Target: thiosulfate sulfurtransferase like domain containing 1, from Gnathostomata

Target sequence: MADTAQAIISYEELKQLLGSRNIHLFDVRSPEEVGRGKILDSVNIPVDEVEMALKMDPEAFRKKYKVEKPTQQDTNIVFHCQMGMRGAQALTTAQSLGYSRARHFSGGYKEWSDKEGK

Starting minibinder: GLSLEEKFERLIREMREKFGDDPRLMRIIEEIERVFRRYARRPSRELARELMELIFRLFRRGAITARQADDMLAYLFESEGLGKEYREVFREQ

The two are predicted to dock like this:
């Protein structure tokens, strides 16, 4: 049932999109996990909060998360977590709300930190 | 706090207690326990792949949350680059 594997972004593409600042990157881990290390420029929306966040008015979203709310047509909406499972859950939620072009970084912060800090 | 290995062990124990009356889930839980004990004693990529598949099966059947699945997967990647194996197993789900 889950087509989330088809919506995976690679580390290399994620790094390129972050470099061009053409991305909405949402870290769906807990705040405690984010406090121990995060991808620079990611915005924390814990996985259980994603549905509410994507249903907000754009103005409320901006006030709460300090970034513009993505539109449903945006192609560079990426969710990630620690290992990929919560990111896949967030992606499914986003797709159900019409964000059909959203993707997830399945390797998560684990892959990112390994490749960046090693 | 508990190590990732200790969290894995605790989750297996909790699942046995919670789902003891469900023969289908118990078969999967017993299988992941057996593979986990072998992996903990002597890690290998083959055993890690078996554990990944079992973790996804438990998640699909509702025995564990996505956070619990992430924690179990993190244990497998604690010291190893298993990215290719993970992508293969994840694609198959």
């Amino acid at each position: 049932m889950a087509d989330t594997a088809q919506a995976i972004i690679s580390y290399e593409e994620l790094k390129q999109l972050l470099g061009s600042r053409n991305i909405h990157l949402f870290d769906v881990r807990s705040p405690e996990e984010v406090g121990r290390g995060k991808i620079l420029d990611s915005v924390n929306i814990p996985v259980d909060e994603v549905e509410m966040a994507l249903k907000m008015d754009p103005e409320a979203f901006r006030k709460k998360y300090k970034v513009e709310k993505p539109t449903q047509q945006d192609t560079n909406i990426v969710f990630h977590c620690q290992m990929g499972m919560r990111g896949a859950q967030a992606l499914t939620t986003a797709q159900s709300l019409g964000y059909s072009r959203a993707r997830h970084f399945s390797g998560g912060y684990k892959e990112w930190s390994d490749k960046e800090g090693k | 706090g508990l190590s990732l290995e200790e969290k894995f062990e605790r989750l297996i124990r909790e699942m046995r207690e919670k789902f003891g009356d469900d023969p289908r889930l118990m078969r999967i839980i017993e299988e992941i326990e057996r593979v986990f004990r072998r992996y903990a004693r002597r890690p290998s990529r083959e055993l890690a792949r078996e554990l990944m598949e079992l973790i996804f099966r438990l998640f699909r059947r509702g025995a564990i949350t996505a956070r619990q699945a992430d924690d179990m997967l993190a244990y497998l990647f604690e010291s190893e680059g298993l990215g290719k194996e993970y992508r293969e197993v994840f694609r198959e789900q």

All structures and outcomes here are computed predictions, not laboratory measurements.

## Position 66

Binder Ala66, in helix 4, rests against target Met85 and Arg86. What does Ala66Leu do?

Result: The candidate ranks lower, and its position on the target becomes uncertain. Leucine may be too bulky for this spot.

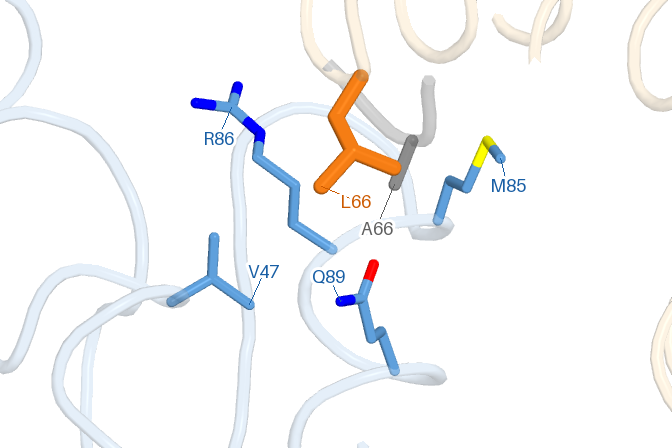
Ala66Leu near target Met85, Arg86 and Gln89, with the old side chain gray, the new one orange and target residues blue. Each close-up shows one of several predicted models, with close polar atoms joined by dashes; the text follows the consensus of the predictions, so the two can differ.

## Position 86

In helix 5, binder Tyr86 hydrogen-bonds to the target's Met83 backbone and touches Ser106. How does Tyr86Lys fare?

Result: It ranks far higher and becomes the parent. Lysine hydrogen-bonds to the backbones of target Met83, Ser106 and Gly107, probably because its flexible chain delivers a charged amine to their carbonyls. Elsewhere, binder Ala66 gains contact with target Gln89 and binder Phe90 with Met85, while binder Phe77 loses a backbone hydrogen bond to Lys110.

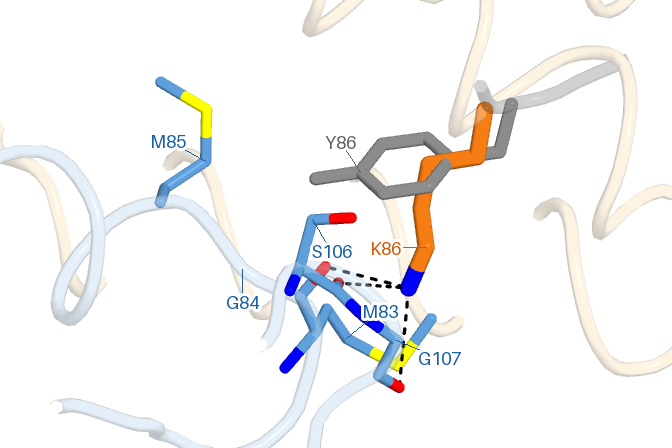
Tyr86Lys beside target Met83, Ser106 and Gly107.

## Arginine at 86

Binder Lys86 bonds to those target loop backbones. What happens with Lys86Arg, which keeps the charge?

Result: Predicted binding is worse. Arginine keeps the hydrogen bonds and adds packing on target Met83 and Gly107, and binder Arg87 gains a salt bridge to target Glu111. These contacts do not explain the drop, though the broader tip may fit less comfortably.

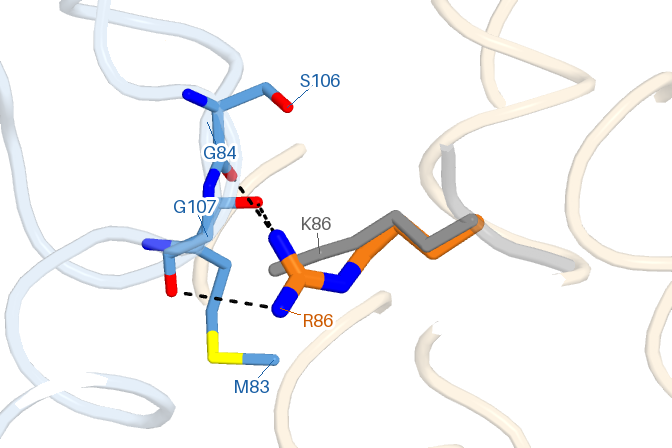
Lys86Arg beside target Met83, Ser106 and Gly107.

## Positions 86 and 90

One turn from the backbone-bonding Lys86, binder Phe90 lies against target Gly84, Met85, His104 and Ser106. What about Lys86Tyr/Phe90Arg?

Result: This candidate ranks far lower, with no reliable placement. Restoring tyrosine undoes the earlier gain and could suffice to explain the fall, so the effect of Phe90Arg is unknown.

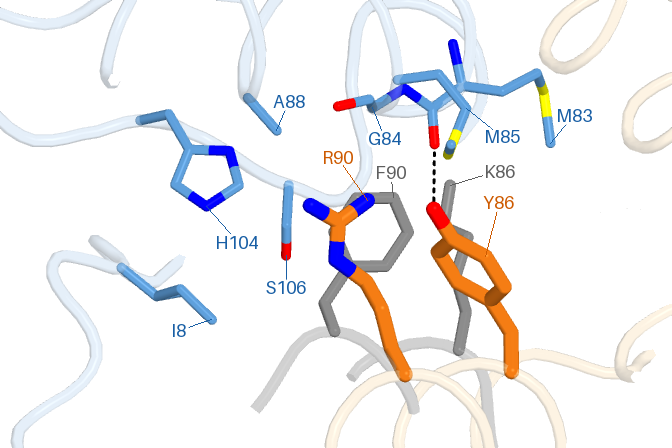
Lys86Tyr/Phe90Arg near target Met83, Met85, His104 and Ser106.

## Position 70

Binder Asp70, in helix 4, touches target Met83, Met85 and Arg86, hydrogen-bonds to the Gly84 and Met85 backbones, and forms a salt bridge with Arg86. How does Asp70Leu compare?

Result: The predicted effect is strongly negative, leaving no dependable binding arrangement. Leucine can neither accept hydrogen bonds nor pair with arginine, so the swap probably removes a polar anchor.

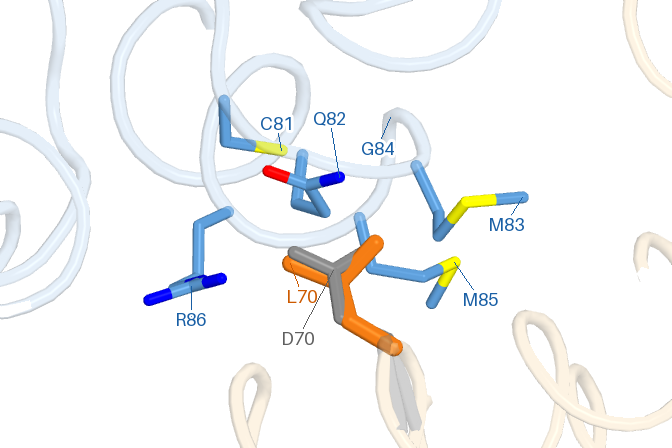
Asp70Leu, overlaid on the parent's pose, by target Gly84, Met85 and Arg86.

## Positions 66 and 86

Binder Ala66 touches target Met85, Arg86 and Gln89, while binder Lys86 bonds to loop backbones. What comes of Ala66Leu/Lys86Phe?

Result: It is predicted to bind far worse, and its docking is unresolved. Either swap could be responsible: leucine has already ranked lower, and phenylalanine cannot make lysine's hydrogen bonds.

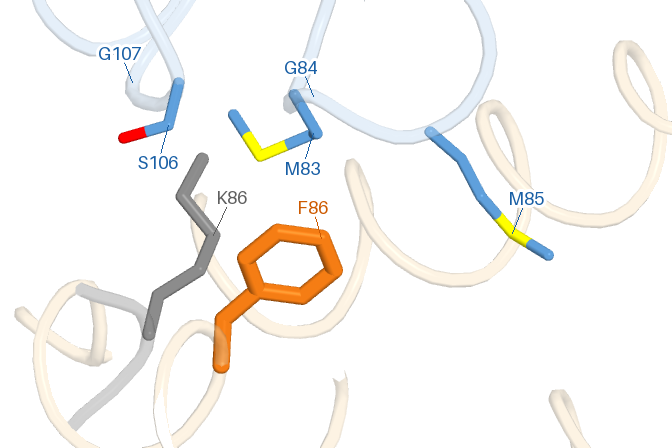
Lys86Phe near target Met83, Ser106 and Gly107.

## Positions 59 and 67

Binder Phe59, in helix 3, contacts target Met85. Binder Arg67, in helix 4, forms a salt bridge with target Glu33 and lies against the like-charged Arg86. What does Phe59Gln/Arg67Ser change?

Result: The rank falls sharply, and no convincing pose emerges. Losing hydrophobic cover, the salt bridge or both could be the cause.

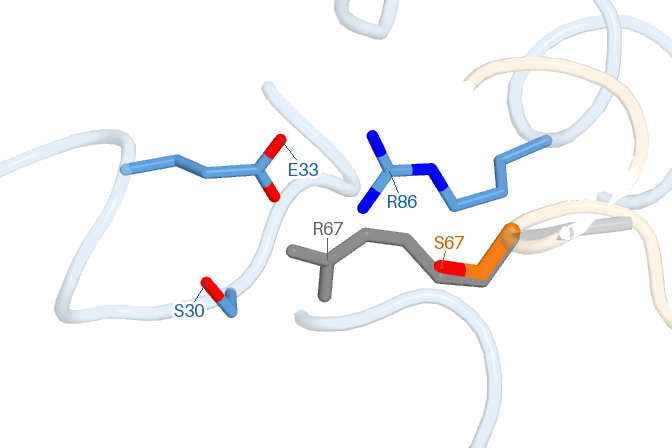
Arg67Ser, overlaid on the parent's pose, near target Ser30, Glu33 and Arg86.

## Positions 66 and 83

Binder Ala66 meets target Met85, Arg86 and Gln89, whereas binder Gly83, in helix 5, has no consistent target contact. Where does Ala66Gly/Gly83Asp rank?

Result: It ranks higher and becomes the parent. Gly66 only grazes those target residues, and Asp83 sits near the like-charged target Glu111. Binder Phe59 now reaches target Gln89, and binder Arg67 packs against Glu33 while nearing Arg36, another positive charge. Glycine may let the helix settle closer, but neither swap is tested alone.

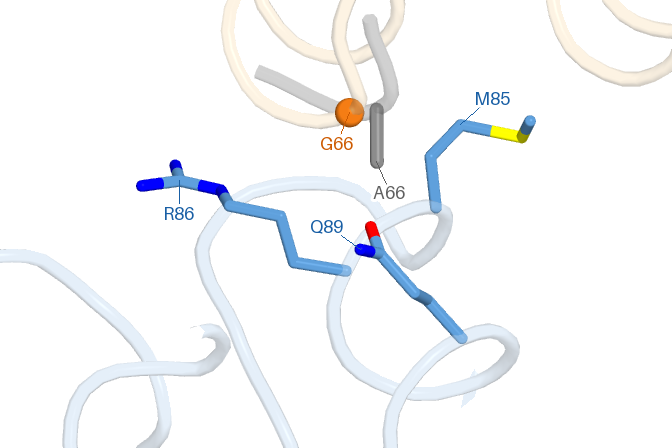
Ala66Gly beside target Met85, Arg86 and Gln89.

## Position 91

Binder Arg91, late in helix 5, leans on target Ile8. What is the effect of Arg91Pro?

Result: The swap is predicted to destabilize the complex severely, leaving the placement in doubt. Proline lacks a backbone NH and may distort the helix beside Phe90.

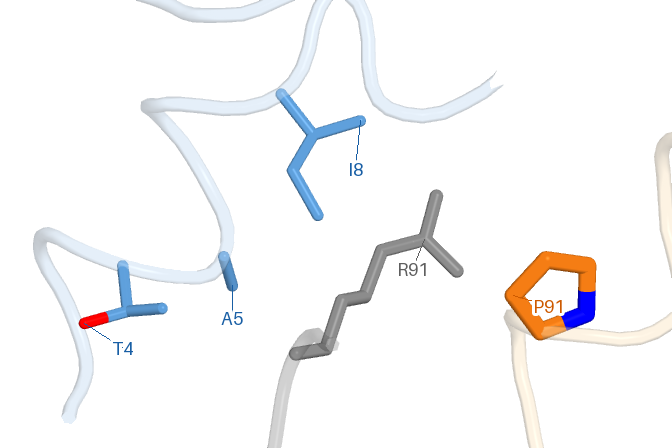
Arg91Pro, overlaid on the parent's pose, near target Ala5 and Ile8.

## Position 74

Binder Ala74, in helix 4, touches target Met83. How does Ala74Gly compare?

Result: The rank is about the same, and the parent stays. Glycine hardly reaches Met83, suggesting that alanine's methyl contributes little.

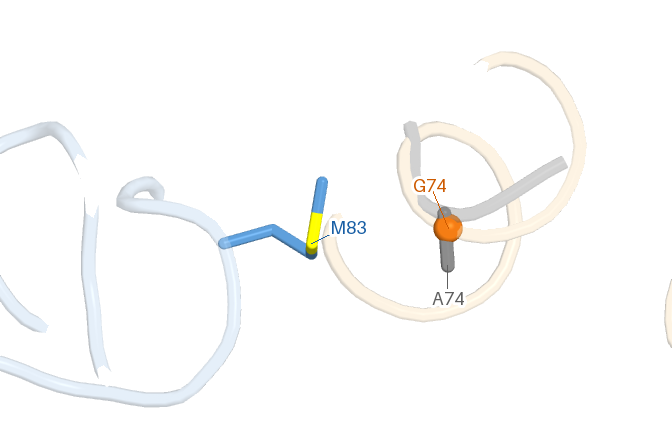
Ala74Gly beside target Met83.

## Position 90

Binder Phe90 covers target Gly84, Met85, Ala88, His104 and Ser106. What follows from Phe90Thr?

Result: Predicted binding is much worse, without a trustworthy pose. Small, polar threonine probably cannot fill the surface that the ring spans.

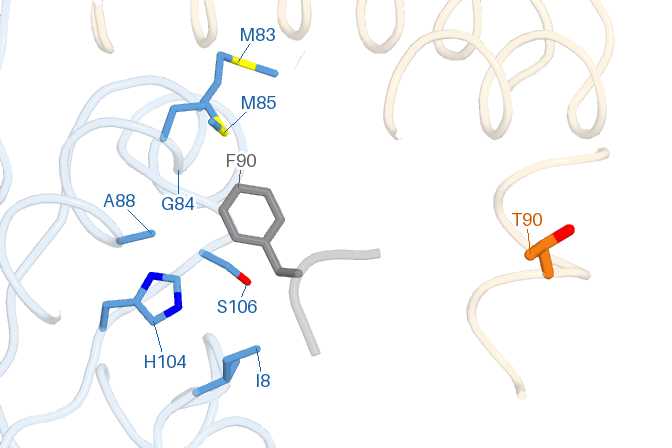
Phe90Thr, overlaid on the parent's pose, near target Met85, Ala88, His104 and Ser106.

## Positions 56 and 78

Binder Phe56, in helix 3, rests on target Met85, while binder Glu78, in helix 4, makes no lasting target contact. How does Phe56Ile/Glu78Gln fare?

Result: The candidate ranks lower. Ile56 still touches Met85, Gln78 stays clear, and binder Lys86 adds packing on target Met83. Isoleucine may cover methionine less well than a ring does, but the swaps cannot be separated.

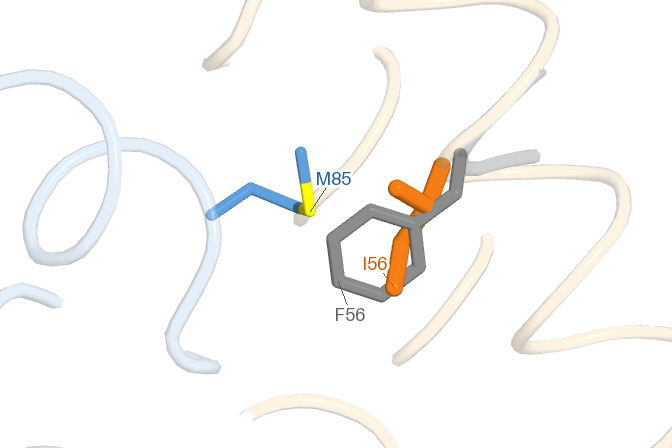
Phe56Ile beside target Met85.

## Positions 80 and 87

Binder Glu80 lies in a loop without regular target contact, and binder Arg87, in helix 5, just brushes target Ile8, Ser106 and Glu111. What does Glu80Pro/Arg87Glu do?

Result: The predicted effect is neutral, so the parent is kept. Pro80 stays off the target, Glu87 packs against Ile8, and binder Arg91 hydrogen-bonds to the target's Ala5 backbone. The charge at this peripheral site seems to matter little.

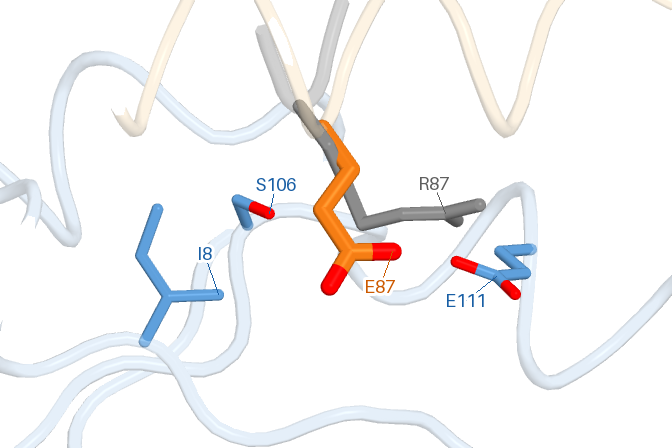
Arg87Glu near target Ile8, Ser106 and Glu111.

## Lysine at 91

Binder Arg91 contacts target Ile8. What about Arg91Lys?

Result: The rank is essentially unchanged, and the parent stands. Lysine only skims target Ala5 and Ile8, so proline's penalty probably reflects backbone shape more than lost contact.

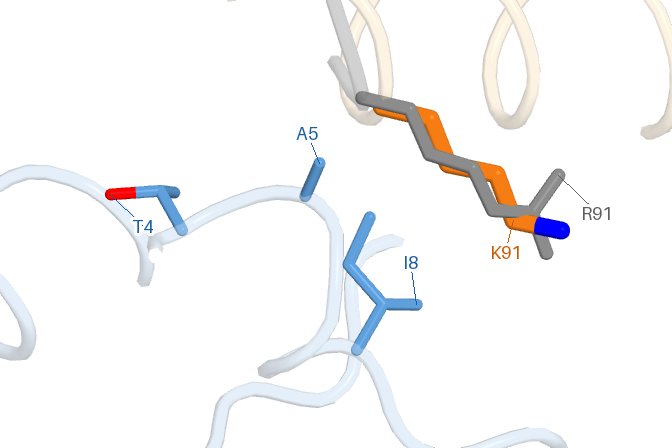
Arg91Lys near target Ala5 and Ile8.

## Positions 39 and 80

Neither binder Tyr39, in helix 2, nor Glu80 consistently touches the target. How does Tyr39Met/Glu80Pro rank?

Result: It ranks lower, though both new residues remain off the interface. Binder Lys86 loses its hydrogen bond to target Ser106, while binder Arg87 pairs with target Glu111 and nears the like-charged Lys115. Pro80 appeared in a neutral candidate, which tentatively points to Tyr39Met disturbing the binder's fold.

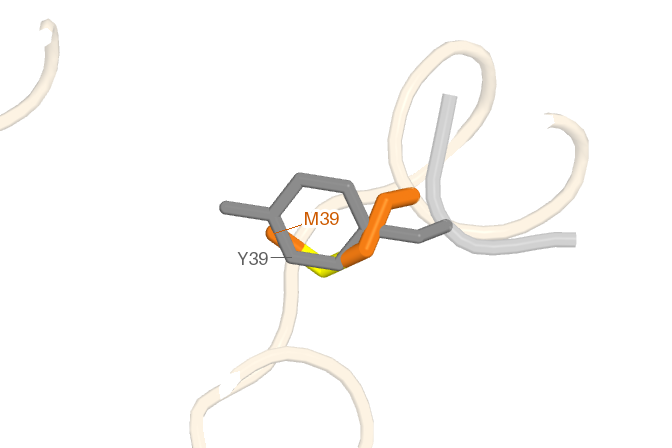
Tyr39Met, with no target residue close enough to draw.

## Positions 86 and 91

Binder Lys86 now hydrogen-bonds to the backbones of target Met83 and Ser106, and binder Arg91 touches Ile8. What happens with Lys86Gln/Arg91Lys?

Result: The predicted effect is strongly negative, with no clear docking position. Since Arg91Lys alone is neutral, Lys86Gln is the likely cause, as glutamine is shorter and uncharged.

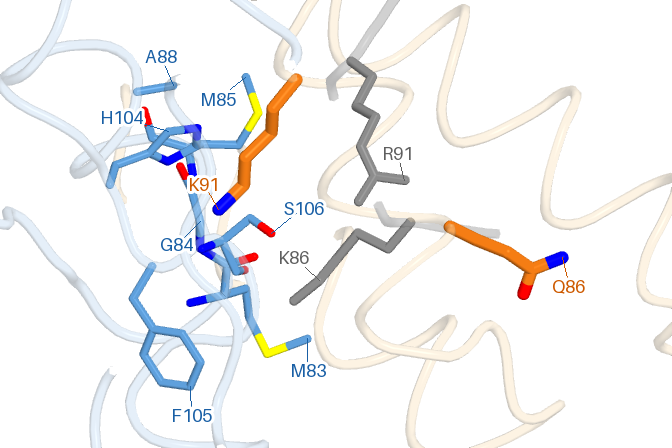
Lys86Gln/Arg91Lys, overlaid on the parent's pose, with target Met83, His104 and Ser106.

## Positions 59 and 87

Binder Phe59 lies on target Met85 and Gln89, while binder Arg87 grazes Ile8, Ser106 and Glu111. How does Phe59Arg/Arg87Met fare?

Result: It ranks far lower and cannot be placed reliably. Position 87 has tolerated a swap before, so a charge against Met85 is the likelier problem, though this is not isolated.

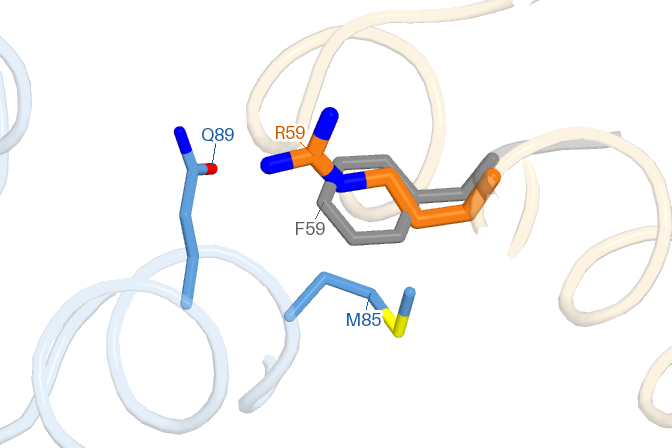
Phe59Arg, overlaid on the parent's pose, near target Met85 and Gln89.

## What the target wants

The best design carries Ala66Gly/Gly83Asp/Tyr86Lys. It ranks far higher than the start and has a confidently predicted interface.

Final sequence: GLSLEEKFERLIREMREKFGDDPRLMRIIEEIERVFRRYARRPSRELARELMELIFRLFRRGAITGRQADDMLAYLFESEGLDKEKREVFREQ

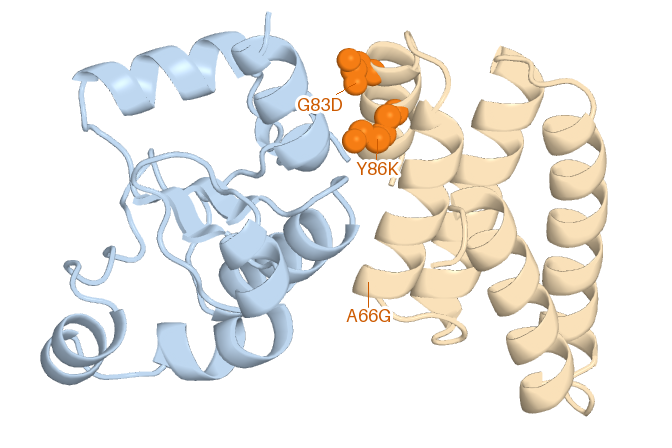
The final complex, with the target pale blue, the binder pale orange and side chains that differ from the start as orange spheres.

The predictions favor hydrophobic cover for the target's exposed methionines. Binder Phe56, Phe59, Ala69, Leu73 and Phe90 surround Met85, while Leu73 and Phe77 cover Met83. The case for an aromatic ring is clearest at 90; evidence at 56 and 59 comes from paired swaps, and 69, 73 and 77 are untested.

They also favor precise polar partners. Binder Asp70 engages the target's Gly84 and Met85 backbones and its Arg86, while binder Lys86 reaches the Met83 and Ser106 backbones and outranks both tyrosine and arginine. Binder Arg67 pairs with target Glu33, though its individual worth is unknown.

Binder position 66 appears to need a very small residue, whereas 74, 87 and 91 allow some variation. The predictions argue against bulk at 66, a nonpolar residue at 70, replacing Lys86, polar residues at 59 or 90, and proline at 91.